# Shaping an antibody Fv to an acidic face of a GNAT acetyltransferase

A lone tryptophan lies among the glutamates of the site's helix, next to an exposed strand. The target is a GNAT family acetyltransferase from Oscillospiraceae, possibly just one domain of it. Every structure and outcome here comes from prediction, and no binding has been measured.

Target: MFDMQKLVYFTEGNRFAGSHSEGGGLIRYRVEPDRENEKLLAWCWHEDLCFERAKEKSEESFPLTQEGLDALVLWLQERFEEHT

Starting Fv: VH: QVQLTESGPGLVAPSQSLSITCTVSGFSLTSHRVHWVRQPPGKGLEWLVVIGAVGNAKYNSALKSRLSISKDNSKSQVFLKMNSLQTDDTAMYYCARDTSMDYWGQGTTLTVSS VL: DIELTQSPATLSVTPGDSVSLSCRASQSISIVLHWYQQKSHESPRLLIKYASFLHSGIPSRFSGSGSGTDFTLSINSVETEDFGMYFCQQSKSWPTTFGGGTKLEIK

In silico complex, binder last:
């Protein structure tokens, strides 16, 4: 299970960064609310570098809702499985 | 910007093999997956296969015995091969980026006919 | 495999009408459903991702709703360029699958 904050964390304007490693694979990710457009912005990458230094990031957006957050976590799982 | 372009033989005889190429630009094949989707004339969309950033693939089970996918990251090319073609494989073949398919190529027509 | 059933198969409308297109999944897919438009002789174009998120560059007259098994694409005040085919796609589970499509036509 990927480490993630509750929806209210994002509806209050907070950003989150996390990582998951398993079987020699690595994914790092960043999630930010865009409250003006009511969405969650997500980035993930497989380099062991911070957001600013990573060169190959995947980007996606989801609705700023519980269903959107759940889909974001599924997307992170998919990106990790693809890379391992 | 982001672009995908399919190229293929156009016309192929039954029982032969299809080889088509998706050439991409504006993104890296090491960071995005590429799907192949086909559309028979006047019909809907059928997902065929995906190749992921690390080269792992998932196939439509009904077609898996006849399909193979590979890529060359340095040439920004994805390759689809389909064996034992039949007339009902006649379709437009598209490549598309990522699973929410935010970019599609223009497609390449395959006609399987004697 | 998750089957997507789109209805109606054909929807005939006059420009300016508002319409809704249905996509129903054979099992819950949460919100992991995407909508595409395909005009004659063109490639599909992503309209909406994750049930309700409007893709960049798509006019605001398009909107999506739903979760679980029942999903709707709505077009407020159809314009002449909106006629064509509309497909839904689920990506909750492998294999990813498409609905059979709805044809939006003038009349």
């Amino acid at each position: 299970m990927f480490d993630m904050q509750k929806l209210v964390y994002f509806t209050e304007g907070n950003r989150f960064a996390g990582s998951h490693s398993e079987g020699g694979g690595l994914i790092r990710y960043r999630v930010e609310p865009d409250r003006e457009n009511e969405k969650l912005l997500a980035w993930c990458w497989h380099e062991d570098l911070c957001f600013e230094r990573a060169k190959e990031k995947s980007e996606e957006s989801f609705p700023l809702t519980q269903e959107g957050l759940d889909a974001l976590v599924l997307w992170l799982q998919e990106r990790f499985e693809e890379h391992t | 910007q982001v672009q995908l372009t399919e190229s293929g033989p156009g016309l192929v005889a039954p029982s032969q093999s299809l080889s088509i190429t998706c050439t991409v630009s504006g993104f890296s094949l090491t960071s995005h997956r590429v799907h192949w989707v086909r559309q028979p004339p006047g019909k809907g969309l059928e997902w065929l296969v995906v190749i992921g950033a690390v080269g792992n693939a998932k196939y439509n089970s009904a077609l898996k015995s006849r399909l193979s996918i590979s890529k060359d990251n340095s040439k920004s090319q994805v390759f689809l091969k389909m064996n034992s073609l039949q007339t009902d494989d006649t379709a437009m073949y598209y490549c598309a980026r990522d699973t929410s398919m935010d970019y599609w190529g223009q497609g390449t027509t395959l006609t399987v006919s004697s | 495999d998750i089957e997507l059933t789109q209805s109606p198969a054909t929807l005939s409308v006059t420009p300016g009408d508002s319409v809704s297109l249905s996509c129903r999944a054979s099992q819950s897919i949460s919100i992991v459903l995407h909508w595409y438009q395909q005009k004659s002789h063109e490639s599909p174009r992503l309209l909406i991702k994750y049930a309700s998120f409007l893709h960049s560059g798509i006019p605001s007259r398009f909107s999506g709703s739903g979760s679980g098994t029942d999903f709707t694409l709505s077009i407020n005040s159809v314009e002449t360029e909106d006629f064509g085919m509309y497909f839904c796609q689920q990506s909750k589970s492998w294999p990813t699958t498409f609905g059979g499509g709805t044809k939006l036509e003038i009349k």

H: and L: mark the binder's heavy and light chains, numbered sequentially; unprefixed residues belong to the target. Each variant is compared with the template, the best design so far. The first template is the starting Fv, whose position on the target is uncertain.

## H:R33E and L:Y50Q

Predicted affinity falls with H:R33E in CDR-H1 and L:Y50Q in CDR-L2. The pair reverses a charge and removes an aromatic ring, but neither complex is placed reliably enough to show which matters.

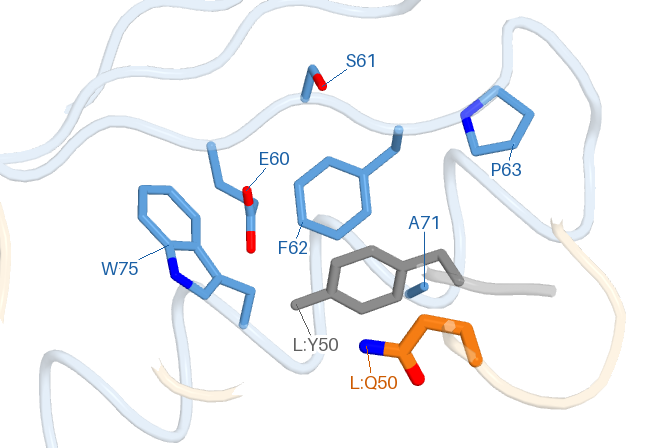
L:Y50Q near target E60, F62 and W75, with the old side chain gray, the new one orange and target residues blue. Throughout, dashed lines are the polar contacts of just the one model drawn; some don't hold up in repeat predictions, and the text doesn't count them.

## H:S100K and L:Y50W

Combining H:S100K in CDR-H3 with L:Y50W leaves predicted affinity about level. The added positive charge and larger ring yield no dependable docking position.

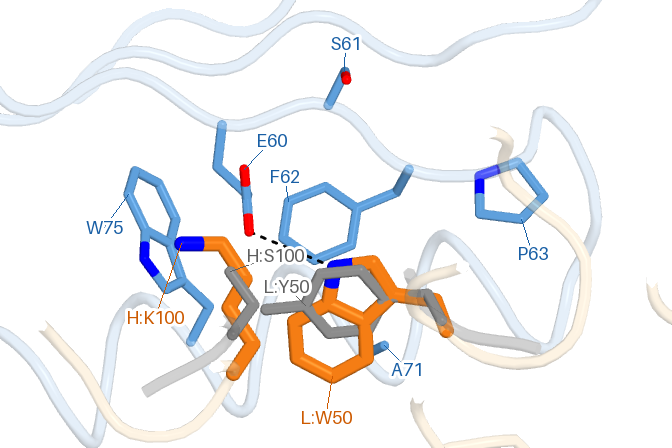
L:Y50W and H:S100K, with target F62, A71 and W75.

## L:Y50G

On its own, L:Y50G is predicted to impair binding. Stripping the side chain away suggests that the tyrosine contributes something, though the unsettled models cannot say what.

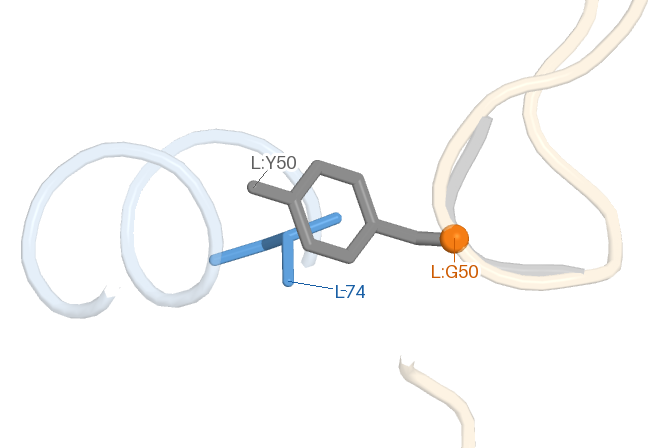
L:Y50G and target L74, with the old binder laid onto the new pose.

## H:V54S and H:T99S

H:V54S in CDR-H2 and H:T99S in CDR-H3 together score much like the template. H:S54 hydrogen-bonds to the H83 backbone and H:S99 to E82, but these contacts bring no evident gain.

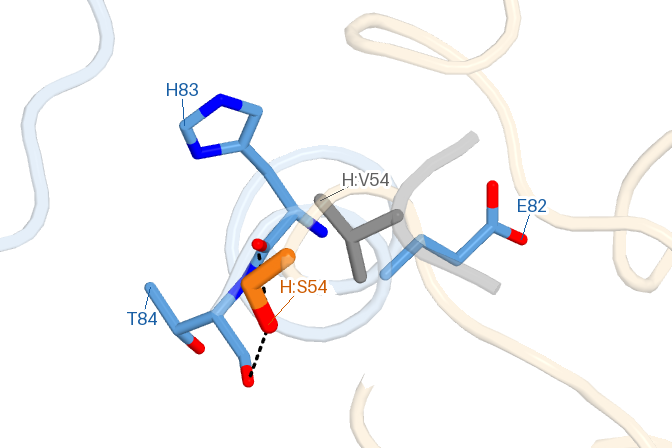
H:V54S beside target E82, H83 and T84.

## H:G52R

H:G52R in CDR-H2 makes little difference to predicted binding. The arginine forms a salt bridge with E81, so simply reaching a glutamate appears insufficient.

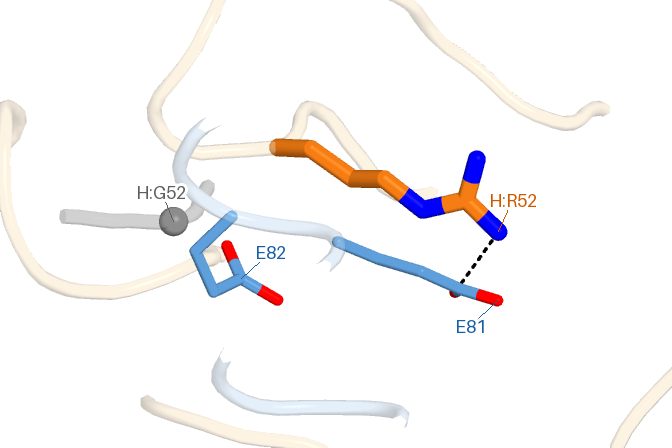
H:G52R with target E81 and E82.

## L:Y50R and L:W94F

The variant carrying L:Y50R and the CDR-L3 mutation L:W94F scores below the template. One ring is lost and another shrinks, and the uncertain placement leaves the cause open.

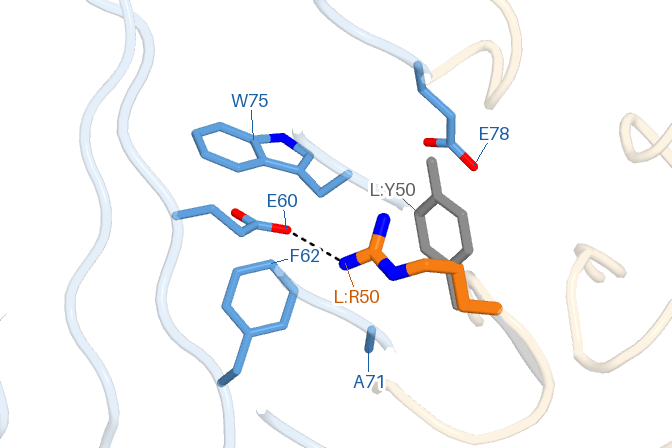
L:Y50R near target E60, W75 and E78, with the old binder laid onto the new pose.

## H:S31Y and H:T99P

Predicted affinity holds roughly steady with H:S31Y in CDR-H1 and H:T99P. The tyrosine rests against E56 while its backbone hydrogen-bonds to R79, and the proline meets E78. The starting Fv remains the template.

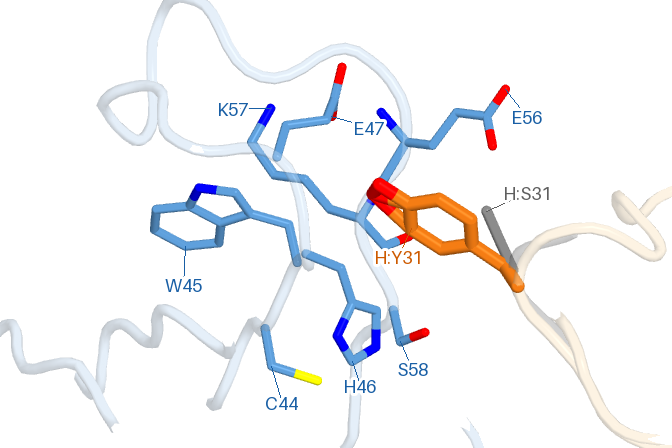
H:S31Y among target H46, E56, K57 and S58.

## H:R33P and L:V32R

With H:R33P and the CDR-L1 mutation L:V32R, predicted affinity rises sharply. The Fv now adopts a defined position: H:P33 sits against E82, while L:R32 lies along L74 and forms a salt bridge with E81.

Proline may stiffen CDR-H1 and removes a positive charge near R79, while the new arginine suits the acidic helix. Their shares cannot be separated, and both enter the template.

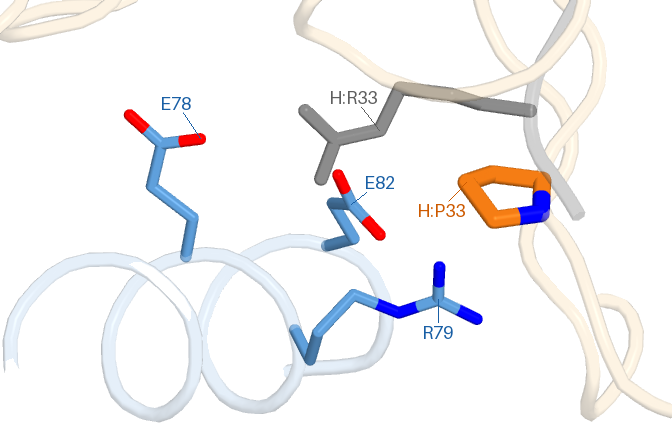
H:R33P with target E78, R79 and E82.

## H:S31N and L:Y50E

H:S31N with L:Y50E is predicted to impair binding severely, and the placement becomes unreliable again. In the template, H:S31 hydrogen-bonds to the E56 backbone and, through its own backbone, to R79. L:Y50 nestles among F62, A71, W75 and E78, hydrogen-bonding to the last.

A glutamate there would put negative charge in a largely hydrophobic patch beside E78. That is a plausible cause, though the asparagine may contribute too.

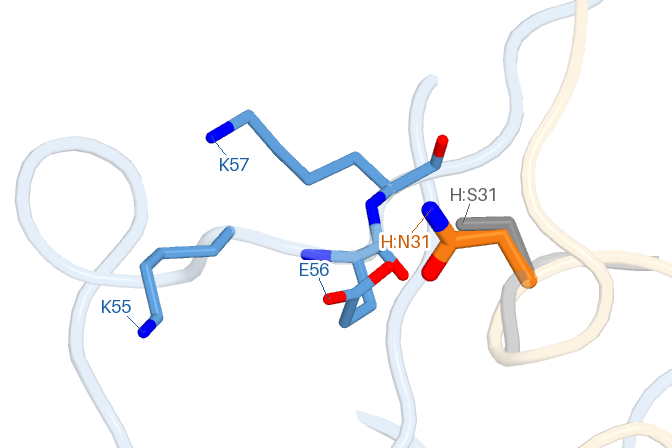
H:S31N near target K55, E56 and K57, with the variant laid onto the earlier design's pose.

## L:F53V

L:F53V in CDR-L2 scores above the template and is carried forward. The phenylalanine spans P63, E67, G68 and A71, whereas valine touches only P63. Elsewhere, L:I31 gains contact with D70 and L:Y50 with L74, so the smaller side chain may let the light chain settle against the helix. The gain comes despite H:T99 losing its backbone hydrogen bond to E82 and H:D102 approaching the like-charged E60.

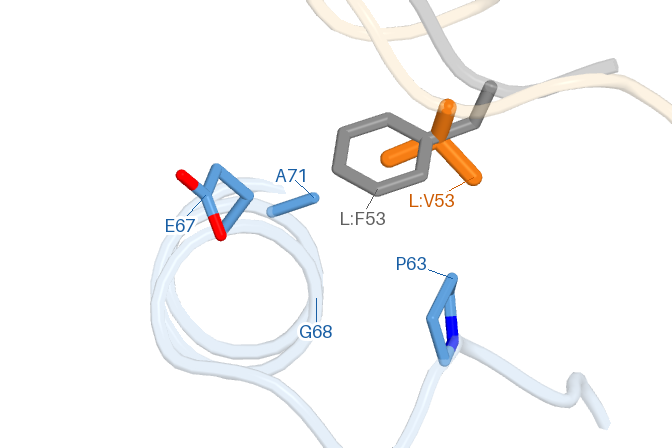
L:F53V with target P63, E67, G68 and A71.

## H:H32Y

Predicted affinity rises with H:H32Y in CDR-H1, which joins the template. Tyrosine keeps the histidine's contact with S58 and adds a hydrogen bond to the E59 backbone, probably thanks to its longer reach.

Nearby, H:D98 exchanges its R79 salt bridge for a hydrogen bond to W75. H:P33 now touches R79 and H:T99 touches E78, while H:N56 loses its packing against H83.

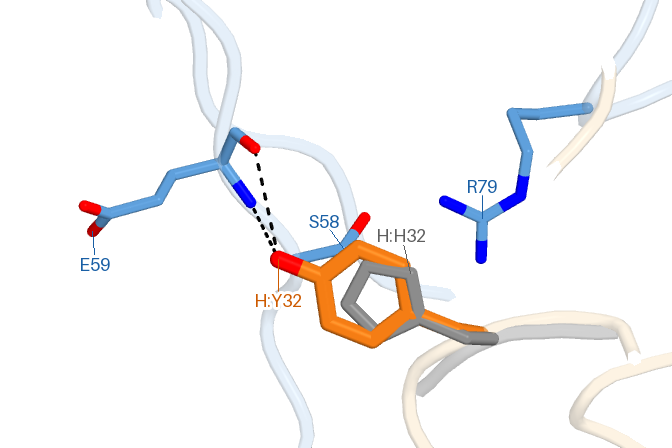
H:H32Y with target S58, E59 and R79.

## H:A53P and H:T99S

Together, H:A53P in CDR-H2 and H:T99S are predicted to improve binding, and both are kept. Position 53 gives up a backbone hydrogen bond to E82, and the proline takes over contact with H46 from H:V54. H:S99 only grazes E78 and R79, where threonine leaned on E78, and H:D98 regains its R79 salt bridge.

A stiffer CDR-H2 or extra room around H:D98 could explain the gain, but neither mutation is tested alone.

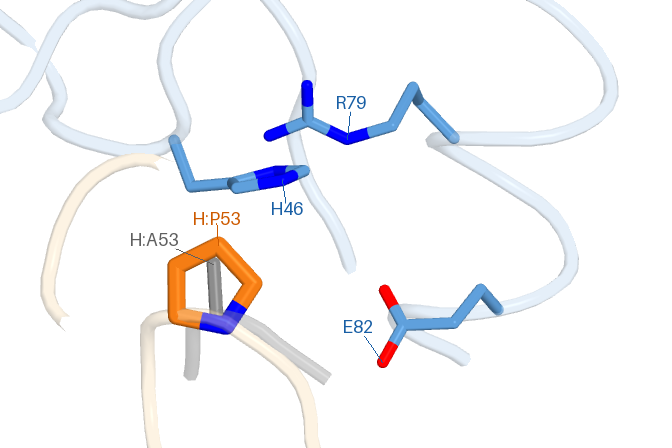
H:A53P with target H46, R79 and E82.

## H:S31L and H:P33N

H:S31L plus H:P33N scores far below the template. Leucine lies against E56 and K57 but forfeits the serine's hydrogen bonds to the K57 backbone and R79. H:N33 gains a hydrogen bond to E82 yet loses the proline's contact with R79.

H:Y32 also lets go of S58 and E59, and H:D98 nears the like-charged E78. CDR-H1 seems to lose its fit along the strand.

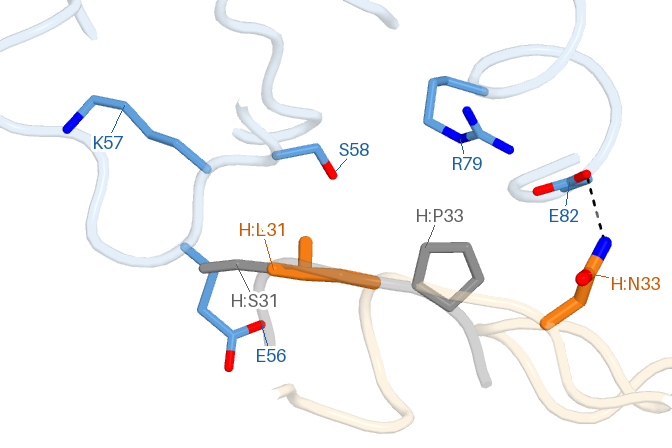
H:S31L and H:P33N with target E56, K57, R79 and E82.

## H:S31L and L:R32Y

Pairing H:S31L with L:R32Y lowers predicted affinity. Leucine touches only E56, and the hydrogen bonds of H:S31 and H:Y32 again disappear. L:Y32 preserves contact with L74, but being neutral it cannot replace the arginine's salt bridges to E78 and E81. Either loss could account for the decline.

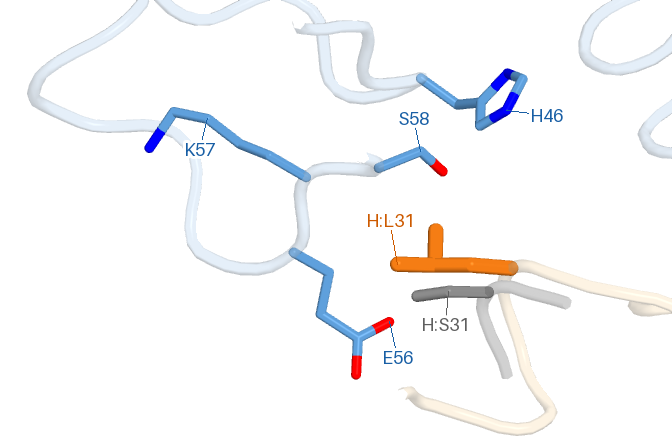
H:S31L near target E56, K57 and S58, with the old binder laid onto the new pose.

## H:S31R and H:P53L

Predicted affinity falls steeply with H:S31R and H:P53L. The arginine forms a salt bridge with E56 and hydrogen bonds involving K55 and S58, but the serine's link to R79 is gone. H:L53 scarcely reaches H46.

H:Y32 loses its packing on S58, H:P33 leaves R79, and H:N56 loses its hydrogen bond to the H83 backbone. The larger side chains may displace both loops, outweighing the new contacts.

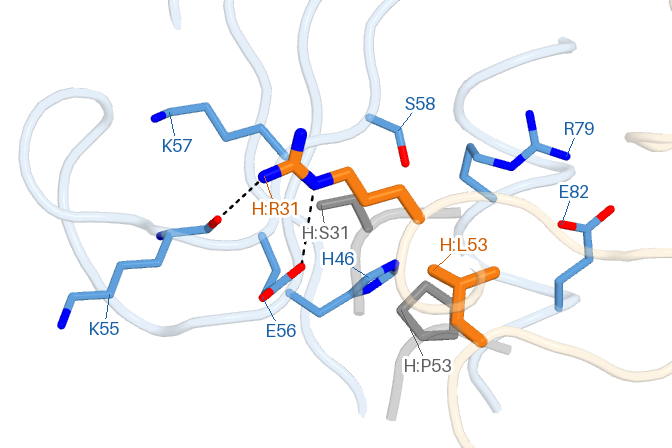
H:S31R and H:P53L with target H46, K55, E56 and R79.

## The resulting Fv

The best design carries H:H32Y, H:R33P, H:A53P, H:T99S, L:V32R and L:F53V. It scores far above the starting Fv, with a confidently modelled interface.

Final Fv: VH: QVQLTESGPGLVAPSQSLSITCTVSGFSLTSYPVHWVRQPPGKGLEWLVVIGPVGNAKYNSALKSRLSISKDNSKSQVFLKMNSLQTDDTAMYYCARDSSMDYWGQGTTLTVSS VL: DIELTQSPATLSVTPGDSVSLSCRASQSISIRLHWYQQKSHESPRLLIKYASVLHSGIPSRFSGSGSGTDFTLSINSVETEDFGMYFCQQSKSWPTTFGGGTKLEIK

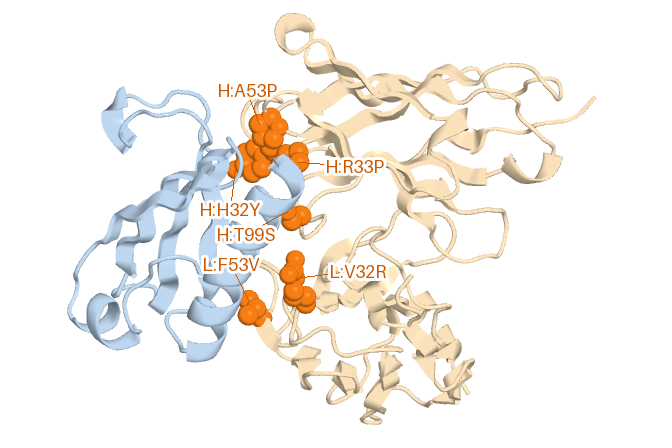
The final complex, with the target pale blue, the binder pale orange and side chains that differ from the start as orange spheres.

## What the predictions favor on this target

On the light chain, the predictions favor arginine at L:32, spanning L74 and pairing with E78 and E81. L:50 suits an aromatic ring beside F62 and W75, with tyrosine also bonding to E78. At L:53, compact valine is preferred to phenylalanine.

On the heavy chain, they favor serine at H:31 and tyrosine at H:32, both bonding to the target's backbone along K57 to E59. Prolines at H:33 and H:53 fit against R79, E82 and H46, though they are only tested alongside other mutations. The unmutated H:D98 engages W75 and R79, and L:K49 pairs with E60.

Avoid removing the ring at L:50, and be wary of enlarging H:31 or replacing the prolines once the loops are seated. Even on this acidic surface, an extra salt bridge brings no assured gain in predicted affinity.